The target was the toxin co-regulated pilus biosynthesis protein Q C-terminal domain-containing protein from Janthinobacterium.

Target sequence: MKPLALLAFSIAGMAMQYAAAAPVVSVSCPQAAPSTWNRPTARLDSVRVLSYPANQPPVDGGALPILAPIREWTSAGTLYQRWDINFDAPRYLFQVDCLYAGTERYLRLDLPGIKQCIAAIQQRTKMVRFQCK

Starting minibinder: MKYKNTKKEAFEVASRVAERLGEKLGFDKYPEAVIKPDRIDLYLFIGGKIPRIEIGGNYIDIYSPDIYKAIIEETLSEVVKEVKK

The two are predicted to dock like this:
Amino acid sequence: MKPLALLAFSIAGMAMQYAAAAPVVSVSCPQAAPSTWNRPTARLDSVRVLSYPANQPPVDGGALPILAPIREWTSAGTLYQRWDINFDAPRYLFQVDCLYAGTERYLRLDLPGIKQCIAAIQQRTKMVRFQCK
Amino acid sequence: MKYKNTKKEAFEVASRVAERLGEKLGFDKYPEAVIKPDRIDLYLFIGGKIPRIEIGGNYIDIYSPDIYKAIIEETLSEVVKEVKK
């Protein structure tokens, strides 16, 4: 059976993917770069948190609006950074750029409904973990 | 003239300075306006160097190689006057 109507199901499935609007409970940067970059050894190297008014997103040629962490501390050879992201949320948008070693490409993730992010950077290995909720 | 350090005003200065310096000099990559509770640090990427402008509540400090310092100071002066009126 070759149902062309099932191709419409496939299109509806793609539309459902684009229409999936459930709030994200948590966000993290993947340790490996997206496979479509063909960079299988690239690992998460750093993050930058963006903060900007919803009606003024970053534009090409403009400065990136990077939010600094509100706190930093070291514990057991790991540097921690914390961001608090709950002020003026309806008027501001927040995103994270996941940056990977050996490439200028980055993965940009939205942080909708997120109240706090923490980066953990192991100082000896340089391993970075970043999670928000 | 009195300089106020709201996040919006400091970012407005940083944004306009970055735009004009990009037109005048070109950047190696996007400038970065790092937003802190008490200031904005604007990082510029010019000619393999990284000048920085710290825009605080009642001060602005420039950390730049000599070859860029004059044009940064001139541009910053123009923008500050426009923002403060």

Every structure and binding outcome here came from a predictive model, and none was measured.

## Y30D

We begin in a binder loop with Y30D, which sent computed binding sharply down. The tyrosine had rested against target D60, G61 and L64; with aspartate, the model could not place the binder reliably. A small, charged group was probably a poor substitute for that broad ring. The starting design remained the parent.

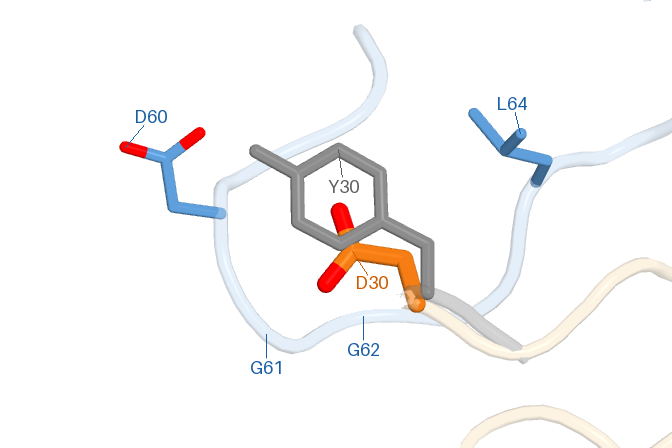
Y30D laid onto the parent's pose near target D60, G61 and L64, with the old side chain gray, the new one orange and target residues blue. These views use one predicted model apiece and draw its polar contacts as dashes; the text goes by what most predictions agree on, which may be fewer bonds.

## I35V

On the binder's first strand, I35V was predicted to bind far worse. Isoleucine had touched target P65, I66 and L67 while its backbone hydrogen-bonded to I66 and A68. Valine is just one carbon smaller, yet the binding arrangement became uncertain, suggesting that this strand pairing depended on a close side-chain fit.

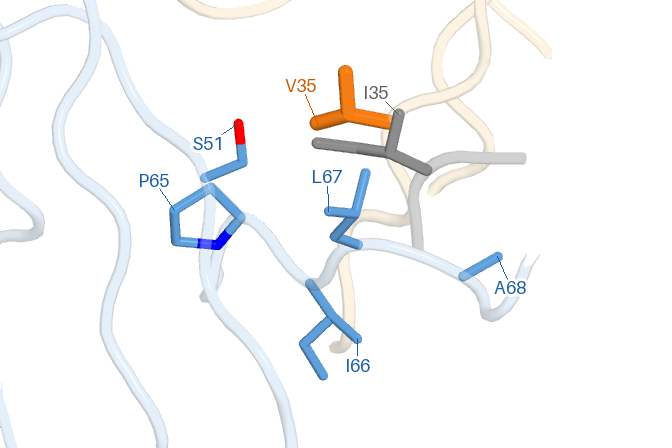
I35V beside target P65, I66, L67 and A68.

## I35A

With I35A, predicted affinity fell steeply, and no dependable complex emerged. Alanine has the same backbone hydrogen-bonding groups, but its methyl presumably could not fill the space against target P65, I66 and L67.

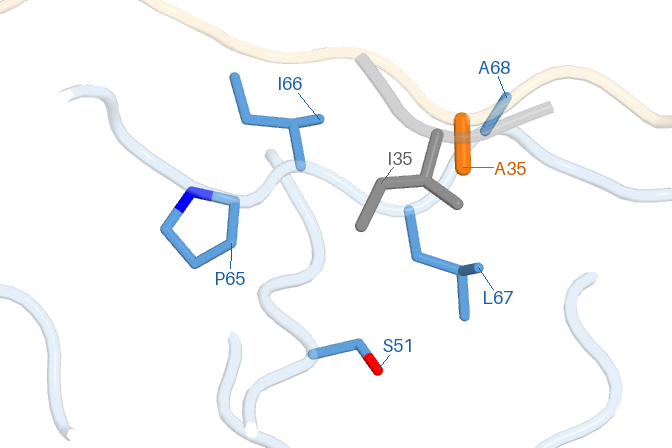
I35A superimposed on the parent's pose, with target S51 and P65 through A68.

## I35L

The I35L variant was much less likely to bind, by the model, and its placement was unresolved. Leucine matches isoleucine in size and greasiness but branches farther from the backbone. Taken together, these replacements suggested that the target surface at P65 to L67 required isoleucine's shape as well as its bulk.

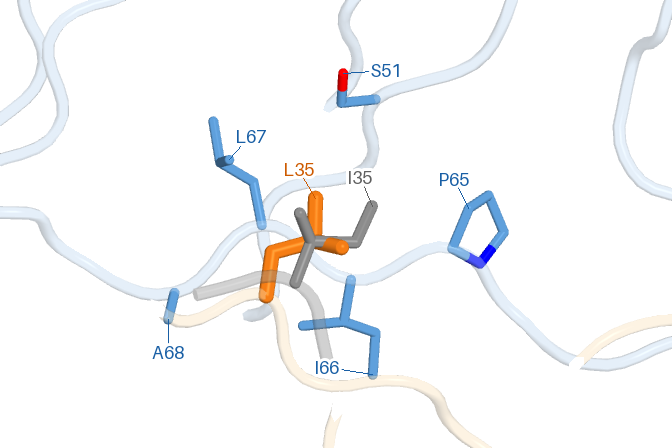
I35L overlaid on the parent's pose, alongside target P65 through A68.

## V34I

One step back along the strand, V34I raised predicted affinity. Like valine, isoleucine lay against target I66 and A68. The gains appeared elsewhere: binder F11 reached target Q56, and binder I35 met target S51. The extra carbon may have adjusted how the strand sat. This variant became the parent.

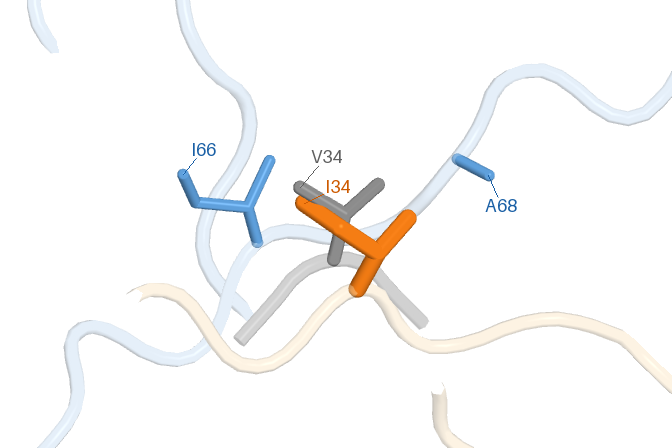
V34I with target I66 and A68.

## E19K

Computed binding went up with E19K, in the binder's first helix. Glutamate had made no lasting contact, whereas lysine leaned on target G61 and formed a backbone-to-backbone hydrogen bond with it. Binder A18 also met target G62, and binder Y30 hydrogen-bonded to the backbone of target V59 and G62. No salt bridge appeared, so the charge reversal may have helped indirectly, by letting this target loop settle closer. E19K was carried forward with V34I.

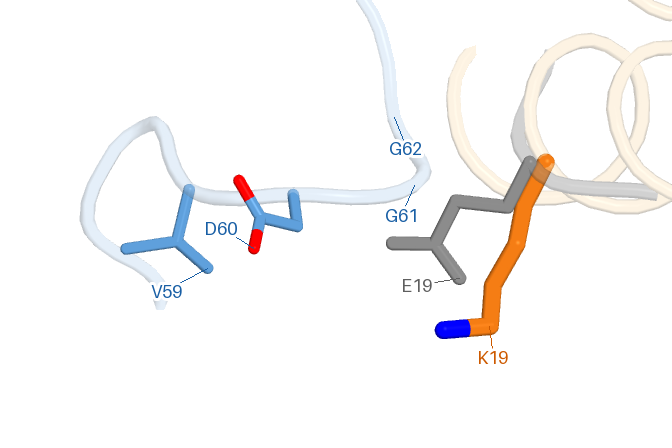
E19K next to target V59, D60, G61 and G62.

## A33V

Returning to the binder's first strand, A33V was expected to reduce affinity greatly. Alanine's backbone had hydrogen-bonded to target L64 and I66, but the variant had no convincing docked position. Although valine generally suits strands, its branches probably crowded this close pairing. Alanine stayed.

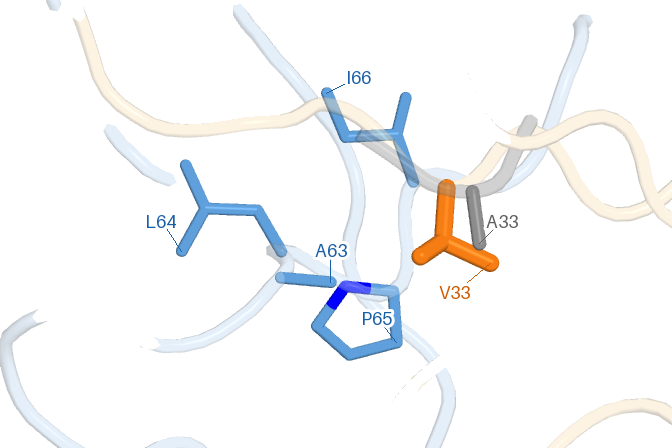
A33V alongside target A63, L64, P65 and I66.

## A18H

The helix replacement A18H was predicted to bind much worse. Alanine had nestled against target G62 and A63, whose small size allows a close approach. Histidine's ring likely found no room there, and the model lost confidence in the complex.

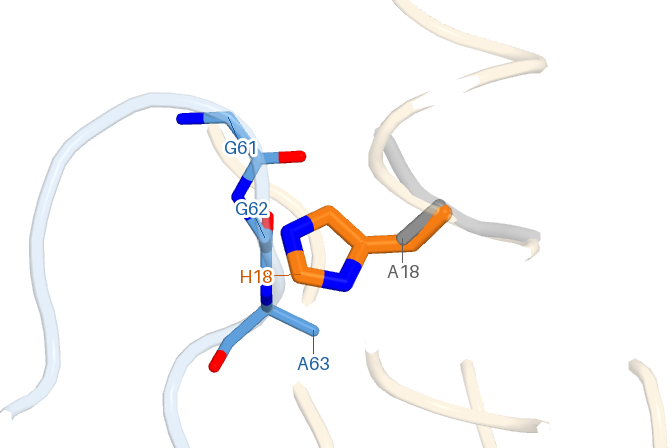
A18H placed on the parent's pose, near target G61, G62 and A63.

## E12D

On the same helix, E12D left computed binding essentially unchanged. Both acids only grazed target Q56, which may explain why length mattered little. Binder Y30 lost its hydrogen bond to the target G62 backbone at no evident cost. The parent was retained.

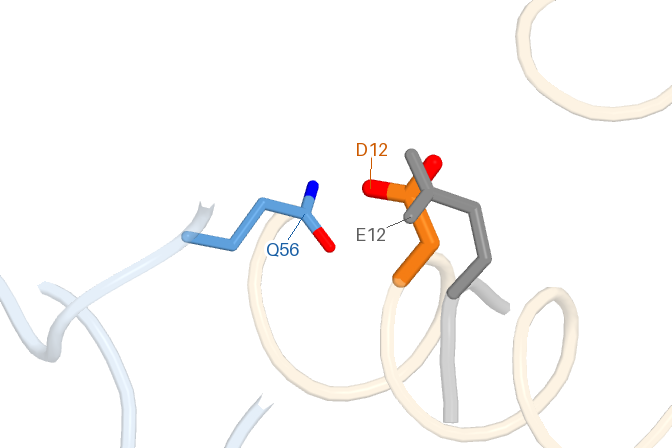
E12D and target Q56.

## P31Y

Predicted affinity dropped a long way with P31Y. This binder loop proline had sat against target A63 and shared a backbone hydrogen bond with target L64. Tyrosine gave no trustworthy arrangement, perhaps because it added bulk while loosening the turn into the strand.

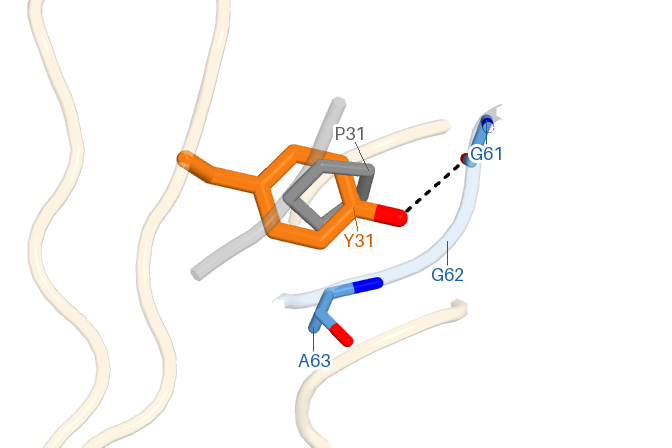
P31Y near target G61, G62 and A63.

## Y30E

Next door, Y30E made the binder far less likely to bind, by the model. In this parent, tyrosine contacted target G62, A63 and L64 and hydrogen-bonded to the V59 and G62 backbone. Glutamate, like aspartate earlier, left the placement uncertain. Apparently neither acid could stand in for an aromatic ring bearing a hydrogen-bond donor.

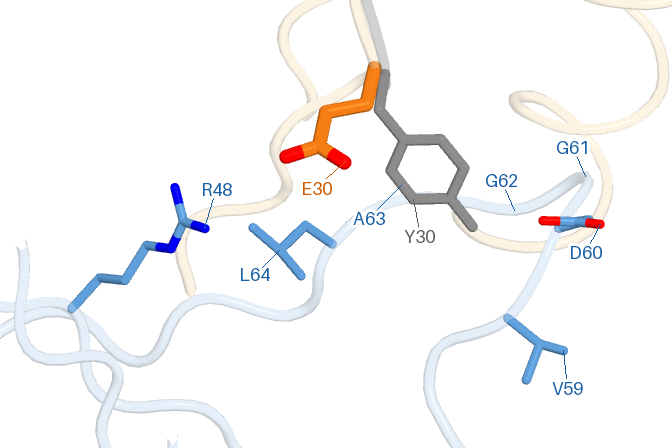
Y30E laid onto the parent's pose, with target R48 and V59 through L64.

## S15M

In the first helix, S15M was predicted to bind far better. Serine had merely brushed target G62; methionine settled against target A63, and binder F11 regained target Q56. Meanwhile, binder A18 lost target G62, and binder K19 lost both its packing and its hydrogen bond with target G61. A long, flexible, nonpolar side chain plausibly seated the helix well enough to outweigh those losses. This became the new parent.

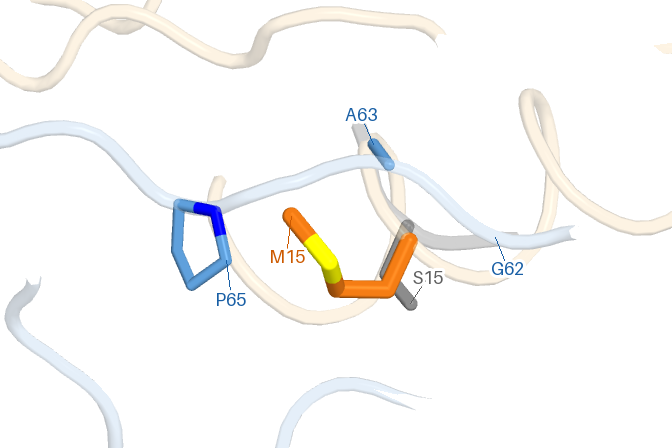
S15M beside target G62, A63 and P65.

## N5L

Near the beginning of that helix, N5L lowered computed binding and was not kept. Neither asparagine nor leucine consistently touched the target, so the contacts did not explain the decline.

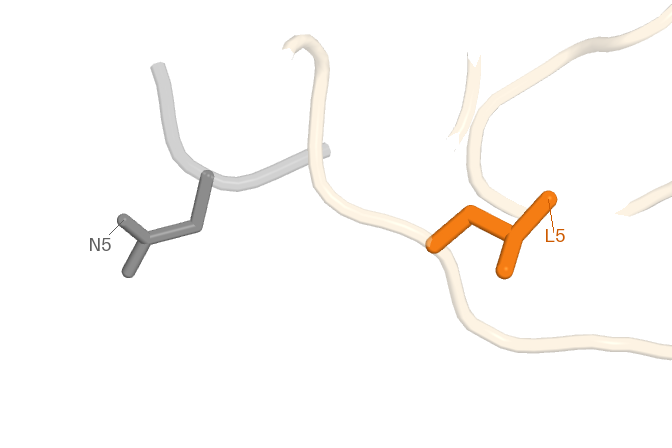
N5L, with the parent laid onto the variant's pose and no target residue close enough to draw.

## E32D

Predicted affinity fell heavily with E32D, on the binder's first strand. Both residues touched target I66, but binder A18 lost its contact with target A63. Aspartate keeps the charge while being shorter and less suited to strands, so it may have disturbed the local geometry. The visible change was small for so large a fall.

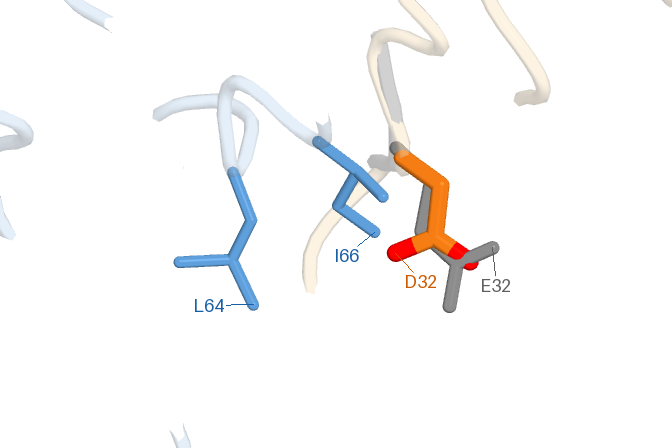
E32D with target L64 and I66.

## K7I

The first-helix replacement K7I was expected to reduce affinity. Lysine had skimmed target Y92, while isoleucine made no persistent contact. Its shorter reach may have mattered, though so faint a contact offered only a weak explanation. Lysine remained.

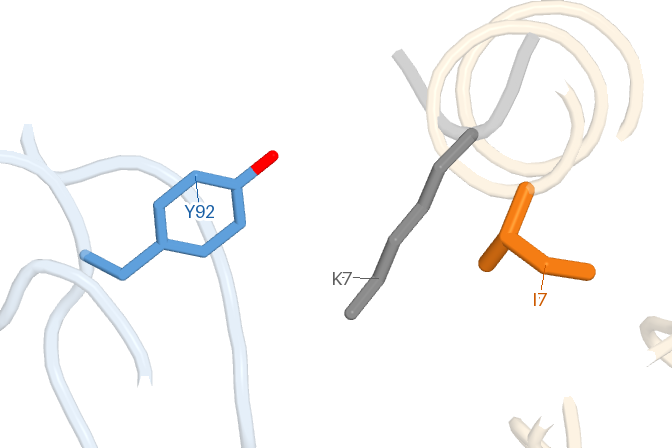
K7I and target Y92.

## F11V

A turn along the helix, F11V drove computed binding far down. Phenylalanine had spanned target Y52, P53, Q56 and P65; valine held on to P53 alone. Aromatic rings pack well against prolines and other aromatics, and valine was presumably too small to bridge this patch.

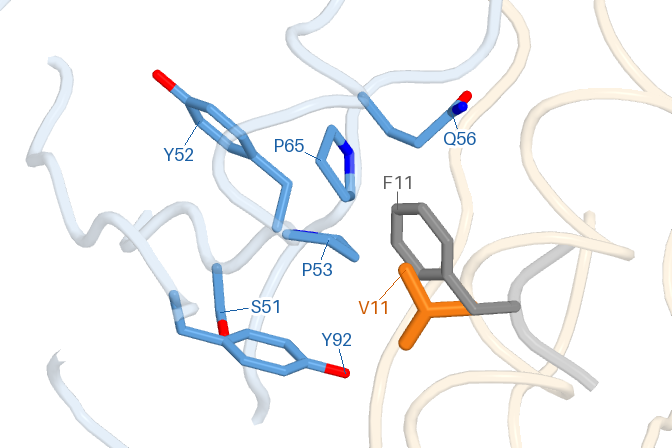
F11V among target Y52, P53, Q56 and P65.

## What the predictions favored

The best design combined V34I, E19K and S15M. It had a confidently modelled interface and was predicted to bind far better than the start.

Final sequence: MKYKNTKKEAFEVAMRVAKRLGEKLGFDKYPEAIIKPDRIDLYLFIGGKIPRIEIGGNYIDIYSPDIYKAIIEETLSEVVKEVKK

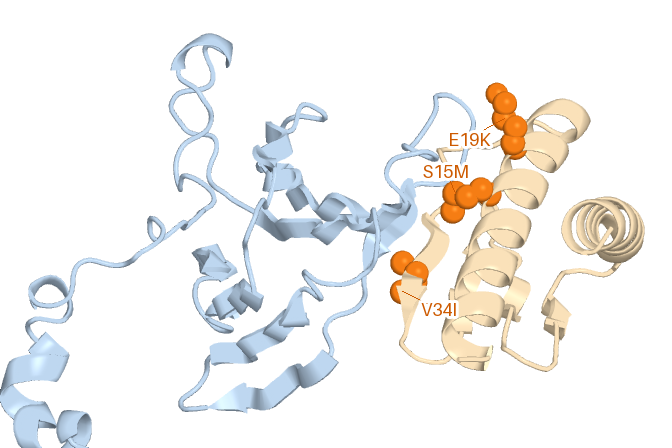
The whole final complex, with the target pale blue, the binder pale orange and the side chains changed by S15M, E19K and V34I as orange spheres.

So what did this target want? The predictions favored backbone pairing of binder P31, A33 and I35 with target L64, I66 and A68. Along that binder segment, they preferred rigid proline at 31, glutamate over aspartate at 32, small alanine at 33, and isoleucine at both 34 and 35.

Around the pairing, they favored an aromatic ring at binder 11 across target Y52, P53, Q56 and P65, and tyrosine at binder 30, which in the final complex lay against target L64 and hydrogen-bonded to target R48. Target A63 was best served by methionine at binder 15 and alanine at 18. Lysine was preferred at binder 19, although its direct contacts did not persist.

The binder changes to avoid, by these predictions, were acids at 30, added bulk at 18, 31 or 33, shorter side chains at 11 or 32, and even close relatives of isoleucine at 35. The nonpolar replacements at peripheral positions 5 and 7 were also disfavored: added hydrophobic surface was predicted to help only where it fitted against the target.